Client: The target is the bacterial heat shock protein HspQ.

Target sequence: MSTTKALFAVGQLVHHKMFDYRGVVIDVDSEFHGTEDWYSNMASSKPPKDNPWYHVLVDDSELRTYVAQRNLEPDDSGEPIRHPDVRMHFSGQTDDGYTIRRKDN

Starting binder sequence: NPEVREILELLEEAVKLFEIARKELSEEALKKLEEAPLKITKRLREYKVVPPRIRELARILIIMSSQKIAGEQFERKLEEFLKAVAKQ

In silico complex, binder last:
């Protein structure tokens, strides 16, 4: 069984190709983990379920999105993500993205 | 006005996704959505430069629609958008 490698890591800045928004990855699923109802009502693109899907905090909003790998690309801007939940997940930003917050730190 | 045209195109996509999720919306929200499109379109076309707040709210609604985020959360954001358009 061929598995597609996850291209983006937790803490990485990403950009959504179709809806043109920036965000930061907070979790990665190796394949689709949503419901069939949710998936069947998606736009005509119908991204593959057997590829990675990402949980993303959307810049300048309170939104979290669930996005297929093929709809994302790296965000090279280096600009911070303005989202109220960033500090709950990350301790800070570096040149490589956000650093994951650890419980004992 | 190219900015107004862009917002209207984004909202048209949201309406398509919205129709799929319409069972999750209140009757009040559905009525607002059905009664407002001509007024909203007409009002938006009066702007020479779309205010940044209106552009932001439109993009948020599009993202929510693409994720099937409906119900009270969507209804509140839609109301913010409609009020912003009406006040400008």

Consultant: All structures and binding effects discussed here are computed, not measured.

Client: What does the binder swap I20Y, in helix 1, do?

Consultant: Predicted binding is essentially unchanged. Ile20 rests against the target's Asn41, and tyrosine does the same, finding no new partner for its ring or hydroxyl. The starting design remains the running best.

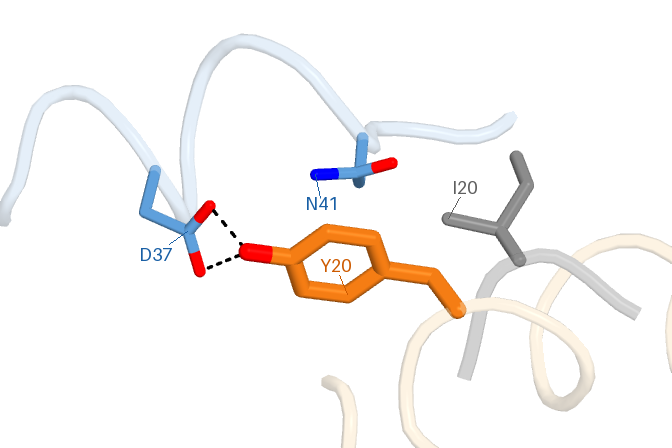
I20Y near the target's Asp37 and Asn41, with the old side chain in gray, the new one in orange and target residues in blue. Dashes in these pictures mark polar contacts in a single prediction; a bond that most other predictions lack is treated as absent in the text.

Client: What about I60M with I63Y, both in helix 3?

Consultant: That variant greatly reduces predicted binding. The binder's Ile63 sits against the target's Tyr21 and Leu63, while its Ile60 only grazes that leucine. With both swapped, the binder cannot be placed reliably. Tyrosine may be too bulky for this hydrophobic patch, but neither swap is tested alone.

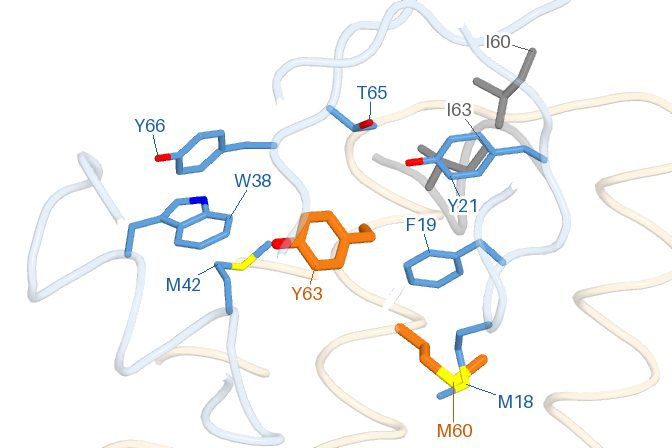
I63Y and I60M, with target residues including Phe19, Tyr21, Trp38 and Tyr66.

Client: And L17M in helix 1 with I62L in helix 3?

Consultant: Predicted binding stays about the same, so neither is kept. The binder's Leu17 has no consistent partner, whereas methionine reaches the target's Phe19 and Ala43, for no evident net benefit. At binder position 62, leucine lies against Phe19 just as isoleucine does, as might be expected of two similar hydrophobic side chains.

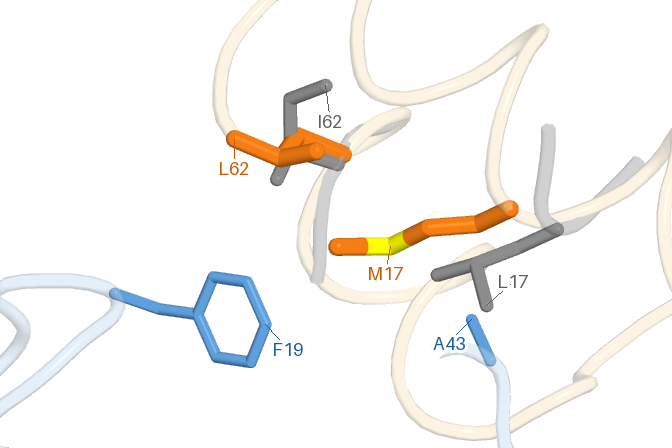
L17M and I62L beside the target's Phe19 and Ala43.

Client: How does R59W, in helix 3, fare?

Consultant: Predicted binding is reduced. The binder's Arg59 lies against the target's Asp20 and forms a salt bridge with it. Tryptophan cannot supply that positive charge, which is a plausible cause, though the variant's position is too uncertain to show what the ring touches.

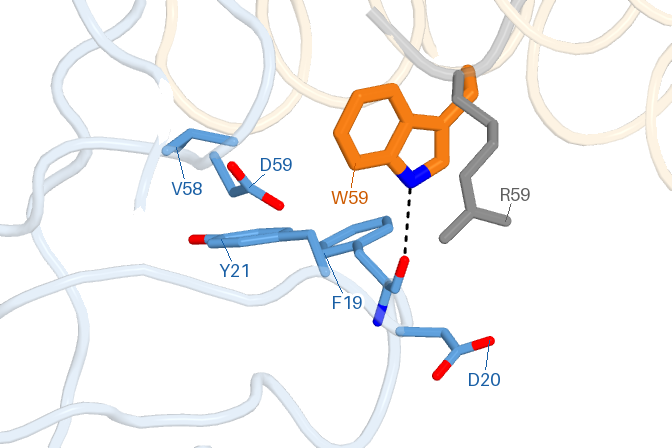
R59W with the nearby target residues Phe19, Asp20, Tyr21, Val58 and Asp59.

Client: What happens with two loop swaps, L25Q and K68N?

Consultant: They leave predicted binding about level. The binder's Leu25 has no stable contact, while glutamine brushes the target's Ser40 and Lys46. Asparagine at 68 keeps lysine's contact with the target's Asn41. The binder also shifts, bringing its Phe18 and Leu33 against the target's Ala43 and letting its Glu34 hydrogen-bond to the target's Ser45. Extra contacts need not add up to a gain, and the running best stands.

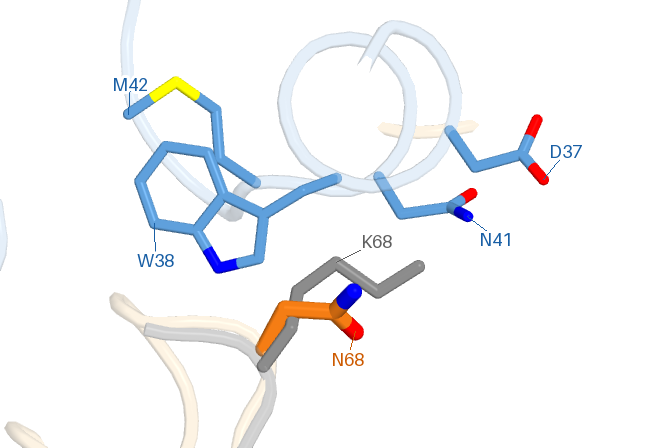
K68N among the target's Asp37, Trp38, Asn41 and Met42.

Client: Suppose I20L in helix 1 is paired with M64L in helix 3?

Consultant: Predicted binding is sharply reduced. Beforehand, the binder's Ile20 touches the target's Asn41, and its Met64 touches the target's Leu63. Afterward, no dependable arrangement emerges. Both swaps preserve hydrophobic character, so shape may be the issue, for example a branched leucine replacing a flexible methionine, but their effects cannot be separated.

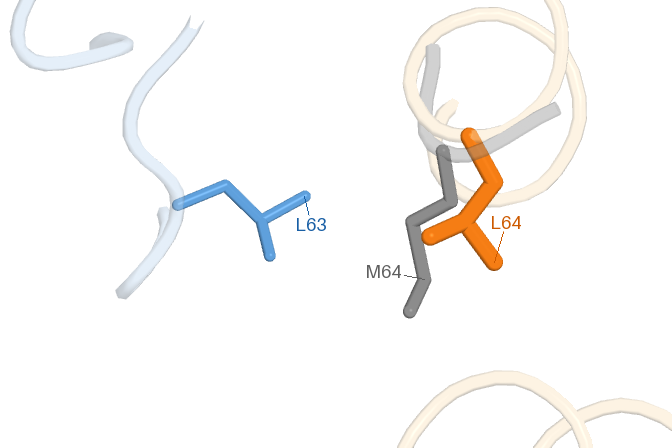
M64L next to the target's Leu63.

Client: What does I20H do alone?

Consultant: It reduces predicted binding. The complex becomes uncertain, so there is no telling whether histidine keeps isoleucine's contact with the target's Asn41. Since the larger tyrosine is tolerated, bulk is an unlikely cause. Histidine may simply offer too little nonpolar surface.

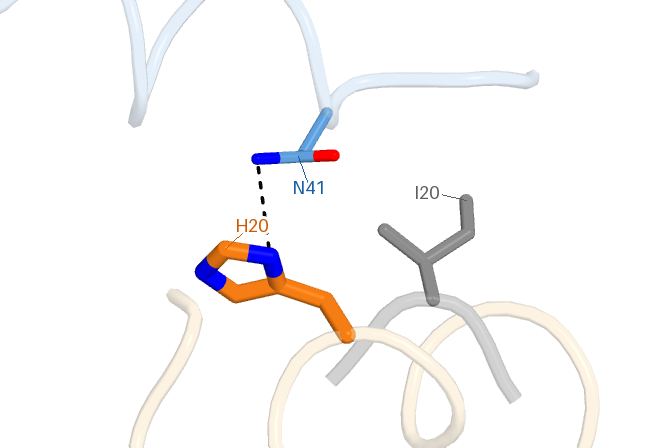
I20H beside the target's Asn41.

Client: And R59H, back in helix 3?

Consultant: Here predicted binding is reduced, and the binder has no trustworthy placement. Histidine is shorter than arginine and mostly uncharged at neutral pH. Like tryptophan, it probably gives up the salt bridge to the target's Asp20, which would account for both results.

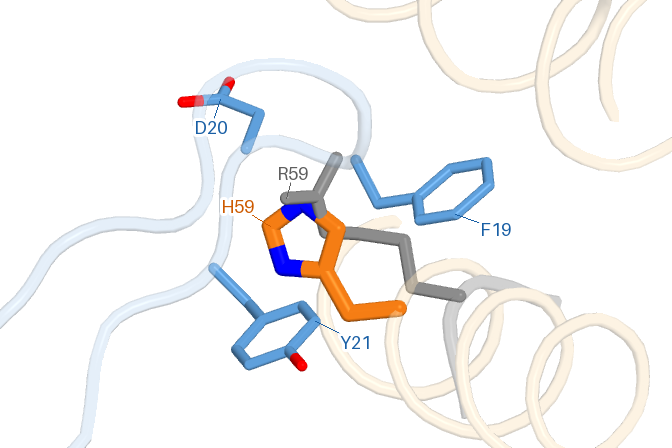
R59H near the target's Phe19, Asp20 and Tyr21.

Client: How about I40L in helix 2 with S66Y in helix 3?

Consultant: The pair reduces predicted binding. The binder's Ile40 makes no regular contact, but its small Ser66 lies against the target's Phe19. Tyrosine might crowd that ring. This is tentative, since the variant's contacts are unresolved and I40L could also contribute.

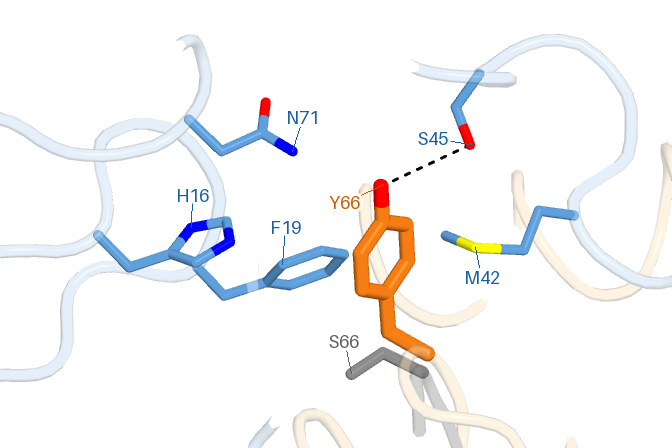
S66Y with the target's His16, Phe19, Met42, Ser45 and Asn71.

Client: What comes of L25K in the loop and E56R in helix 3?

Consultant: Predicted binding is greatly improved, and this variant becomes the running best. The binder's Glu56 holds a negative charge near the target's Asp60. Arginine instead lies against that aspartate and forms a salt bridge. Lys25, replacing a leucine with no consistent partner, only skims the target's Asn41. Elsewhere, the binder's Glu34 meets the target's Ala43 and hydrogen-bonds to Ser45, and the binder's Pro37 reaches the target's Phe19. Turning repulsion into attraction is the likeliest explanation, although the swaps are not isolated.

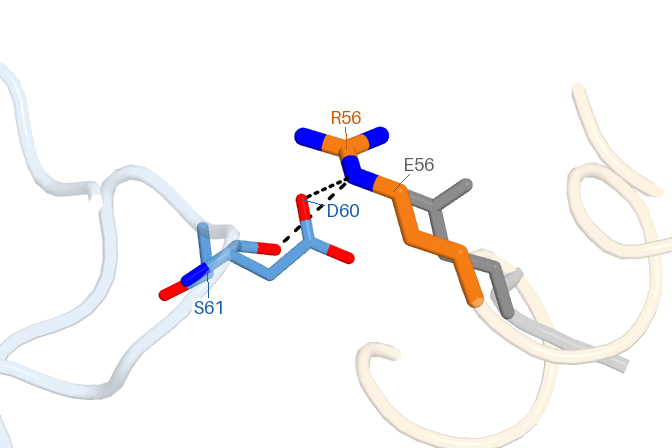
E56R beside the target's Asp60 and Ser61.

Client: On that design, what do L38E in helix 2 and Q73R in helix 4 do?

Consultant: Predicted binding is reduced, so both are dropped. The binder's Leu38 covers the target's Met18 and Phe19, while glutamate retains only Met18. Gln73 lightly touches the target's Leu63, and arginine adds just a glancing contact with its Glu62. The cost probably comes from trading hydrophobic packing for a charge beside nonpolar residues.

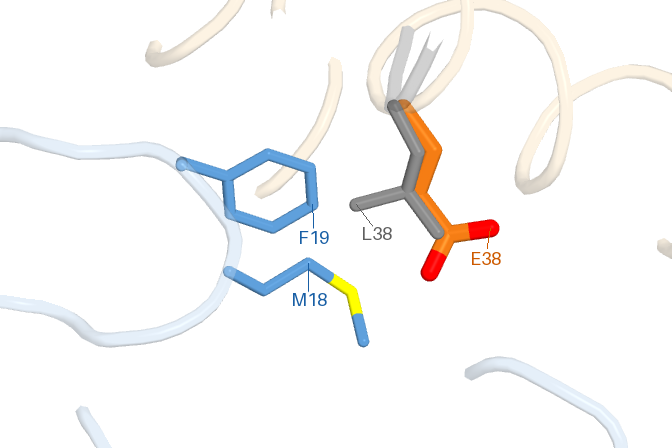
L38E next to the target's Met18 and Phe19.

Client: What about the loop swap V49R?

Consultant: It improves predicted binding and joins the running best. Neither valine nor arginine has a consistent contact with the target here, so the contacts do not explain the gain.

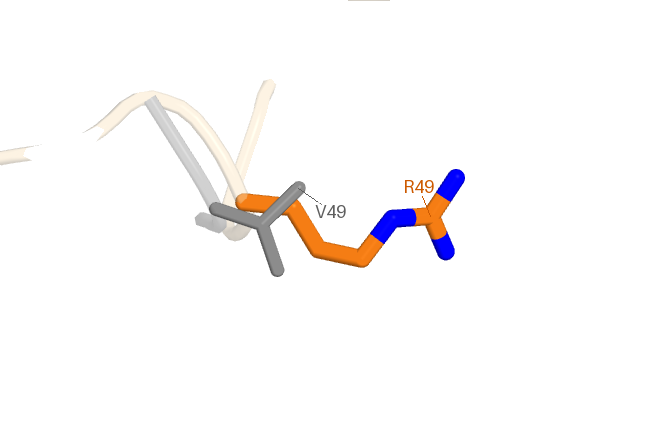
V49R, with no target residue close enough to be drawn.

Client: How does M64Y, in helix 3, compare?

Consultant: With tyrosine, predicted binding is reduced. It touches the target's Leu63 as methionine does, but the binder's Ile60 loses contact with the target's Ser61. A rigid ring may displace this part of the helix. A preference for flexible methionine would also fit the earlier variant containing M64L.

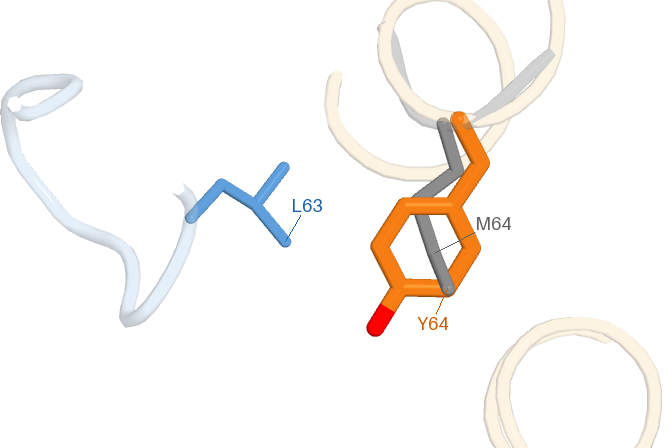
M64Y beside the target's Leu63.

Client: And P37L, in helix 2?

Consultant: Predicted binding is much improved, making this the new running best. Proline and leucine both contact the target's Phe19, but the binder's Lys25 now settles against the target's Asn41, and the binder's Leu30 and Lys68 both reach the target's Met42. Leucine offers an aromatic ring more hydrophobic surface and restores the backbone NH that proline lacks. A more regular helix may therefore seat the surrounding residues better.

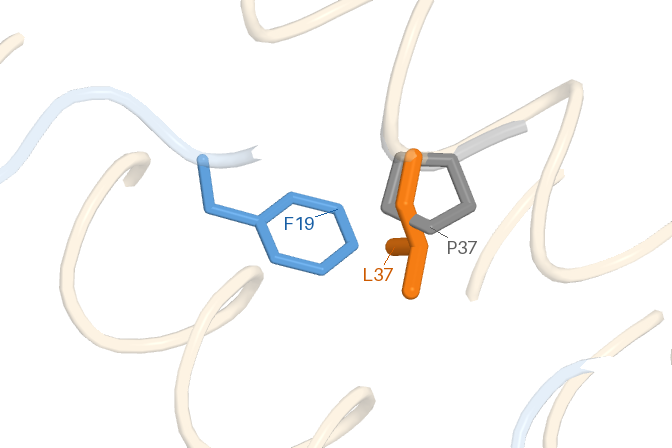
P37L next to the target's Phe19.

Client: What does L30K do in the same helix?

Consultant: Predicted binding is effectively unchanged, and leucine stays. The binder's Leu30 lies along the target's Asn41, Met42, Ala43 and Ser44. Lysine keeps Asn41 and Ala43 and hydrogen-bonds to the backbone of the target's Ser40, but brings its charge near the target's Lys46. The new bond may roughly offset the repulsion and lost packing.

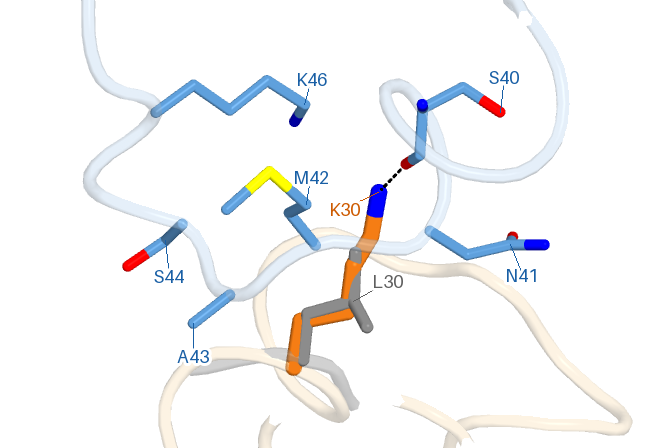
L30K along the target's Ser40 to Ser44 and Lys46.

Client: What about L8R in helix 1 with K25Q in the loop?

Consultant: There is no real change in predicted binding, and neither is carried forward. Binder position 8 has no lasting target contact with either side chain, and glutamine at 25 rests on the target's Asn41 as lysine does. The charge at 25 thus seems dispensable, which supports E56R as the main contributor in the earlier pair.

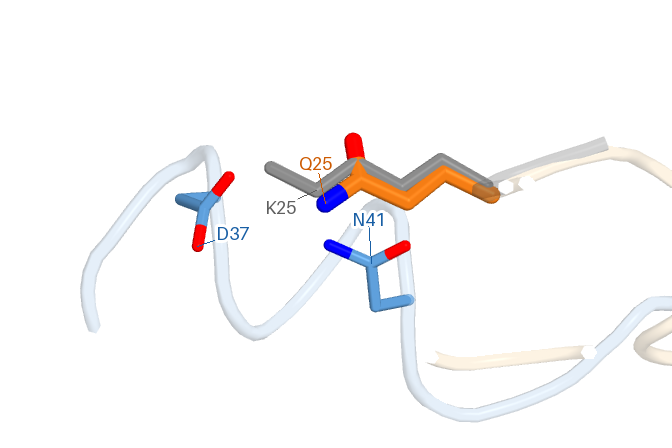
K25Q near the target's Asp37 and Asn41.

Client: And L37K in helix 2 with the loop swap K68S?

Consultant: Predicted binding is greatly reduced. Lysine at binder position 37 still touches the target's Phe19, but brings a charge where leucine was purely hydrophobic. The binder's Lys68 contacts the target's Trp38, Asn41 and Met42 and hydrogen-bonds to the Asn41 backbone, whereas serine keeps only Trp38.

The binder's Lys25, Glu34 and Ile60 also lose their respective links to the target's Asn41, Ser45 and Ser61. Its Ile63 gains the target's Val58 and Thr65, and its Lys77 forms a salt bridge with the target's Glu62, but these evidently do not compensate. Either swap, or both, could be responsible.

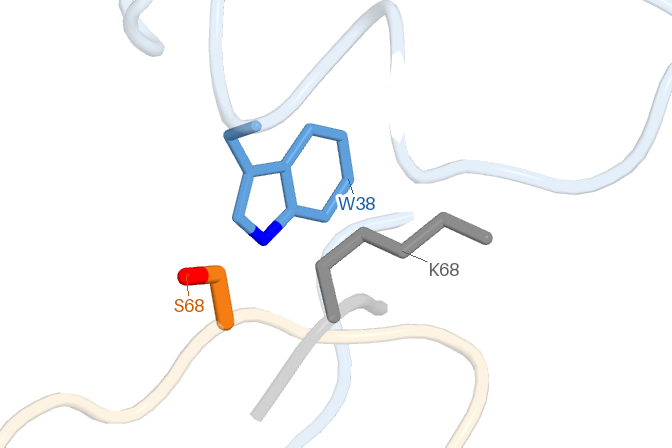
K68S beside the target's Trp38, with the old binder laid onto the new pose.

Client: Which design is best overall?

Consultant: The one carrying L25K, P37L, V49R and E56R. Its predicted binding is greatly improved over the start, and its interface is modelled with confidence.

Final binder sequence: NPEVREILELLEEAVKLFEIARKEKSEEALKKLEEALLKITKRLREYKRVPPRIRRLARILIIMSSQKIAGEQFERKLEEFLKAVAKQ

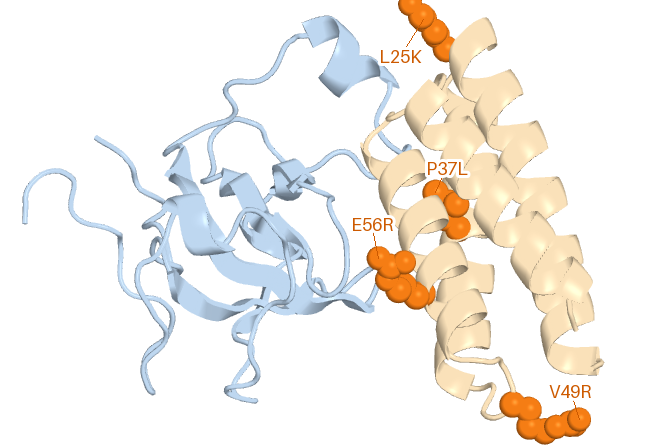
The whole final complex, with the target pale blue, the binder pale orange and the side chains changed by L25K, P37L, V49R and E56R as orange spheres.

Client: So what does this target want from a binder?

Consultant: The predictions favor a largely hydrophobic surround for the target's Phe19, supplied by the binder's Leu37, Leu38 and Ile62 with the smaller Thr41 and Ser66. Leucine is strongly preferred to proline at 37. A second patch, around the target's Tyr21 and Leu63, suits the binder's Ile60, Ile63 and Met64.

They also favor positive charge facing the target's aspartates, with arginine at binder position 56 for Asp60. Arg59 outperforms both replacements in the starting design, although in the final complex it is the binder's Arg45 that lies against the target's Asp20. Arginine at binder position 49 is favored for reasons the contacts leave open.

Long polar side chains complete the modelled interface. The binder's Glu34 hydrogen-bonds to the target's Ser44 and Ser45, its Gln67 to the target's Trp38 and Tyr66, and its Lys68 to the backbone of the target's Asn41. Binder positions 25 and 30 tolerate some variety.

The predictions argue against a negative charge at binder position 56, histidine at 20, tryptophan or histidine at 59, and tyrosine at 64. Less certainly, because the swaps come in pairs, they disfavor charges at 37 or 38, tyrosine at 63 or 66, leucine at 64 and serine at 68.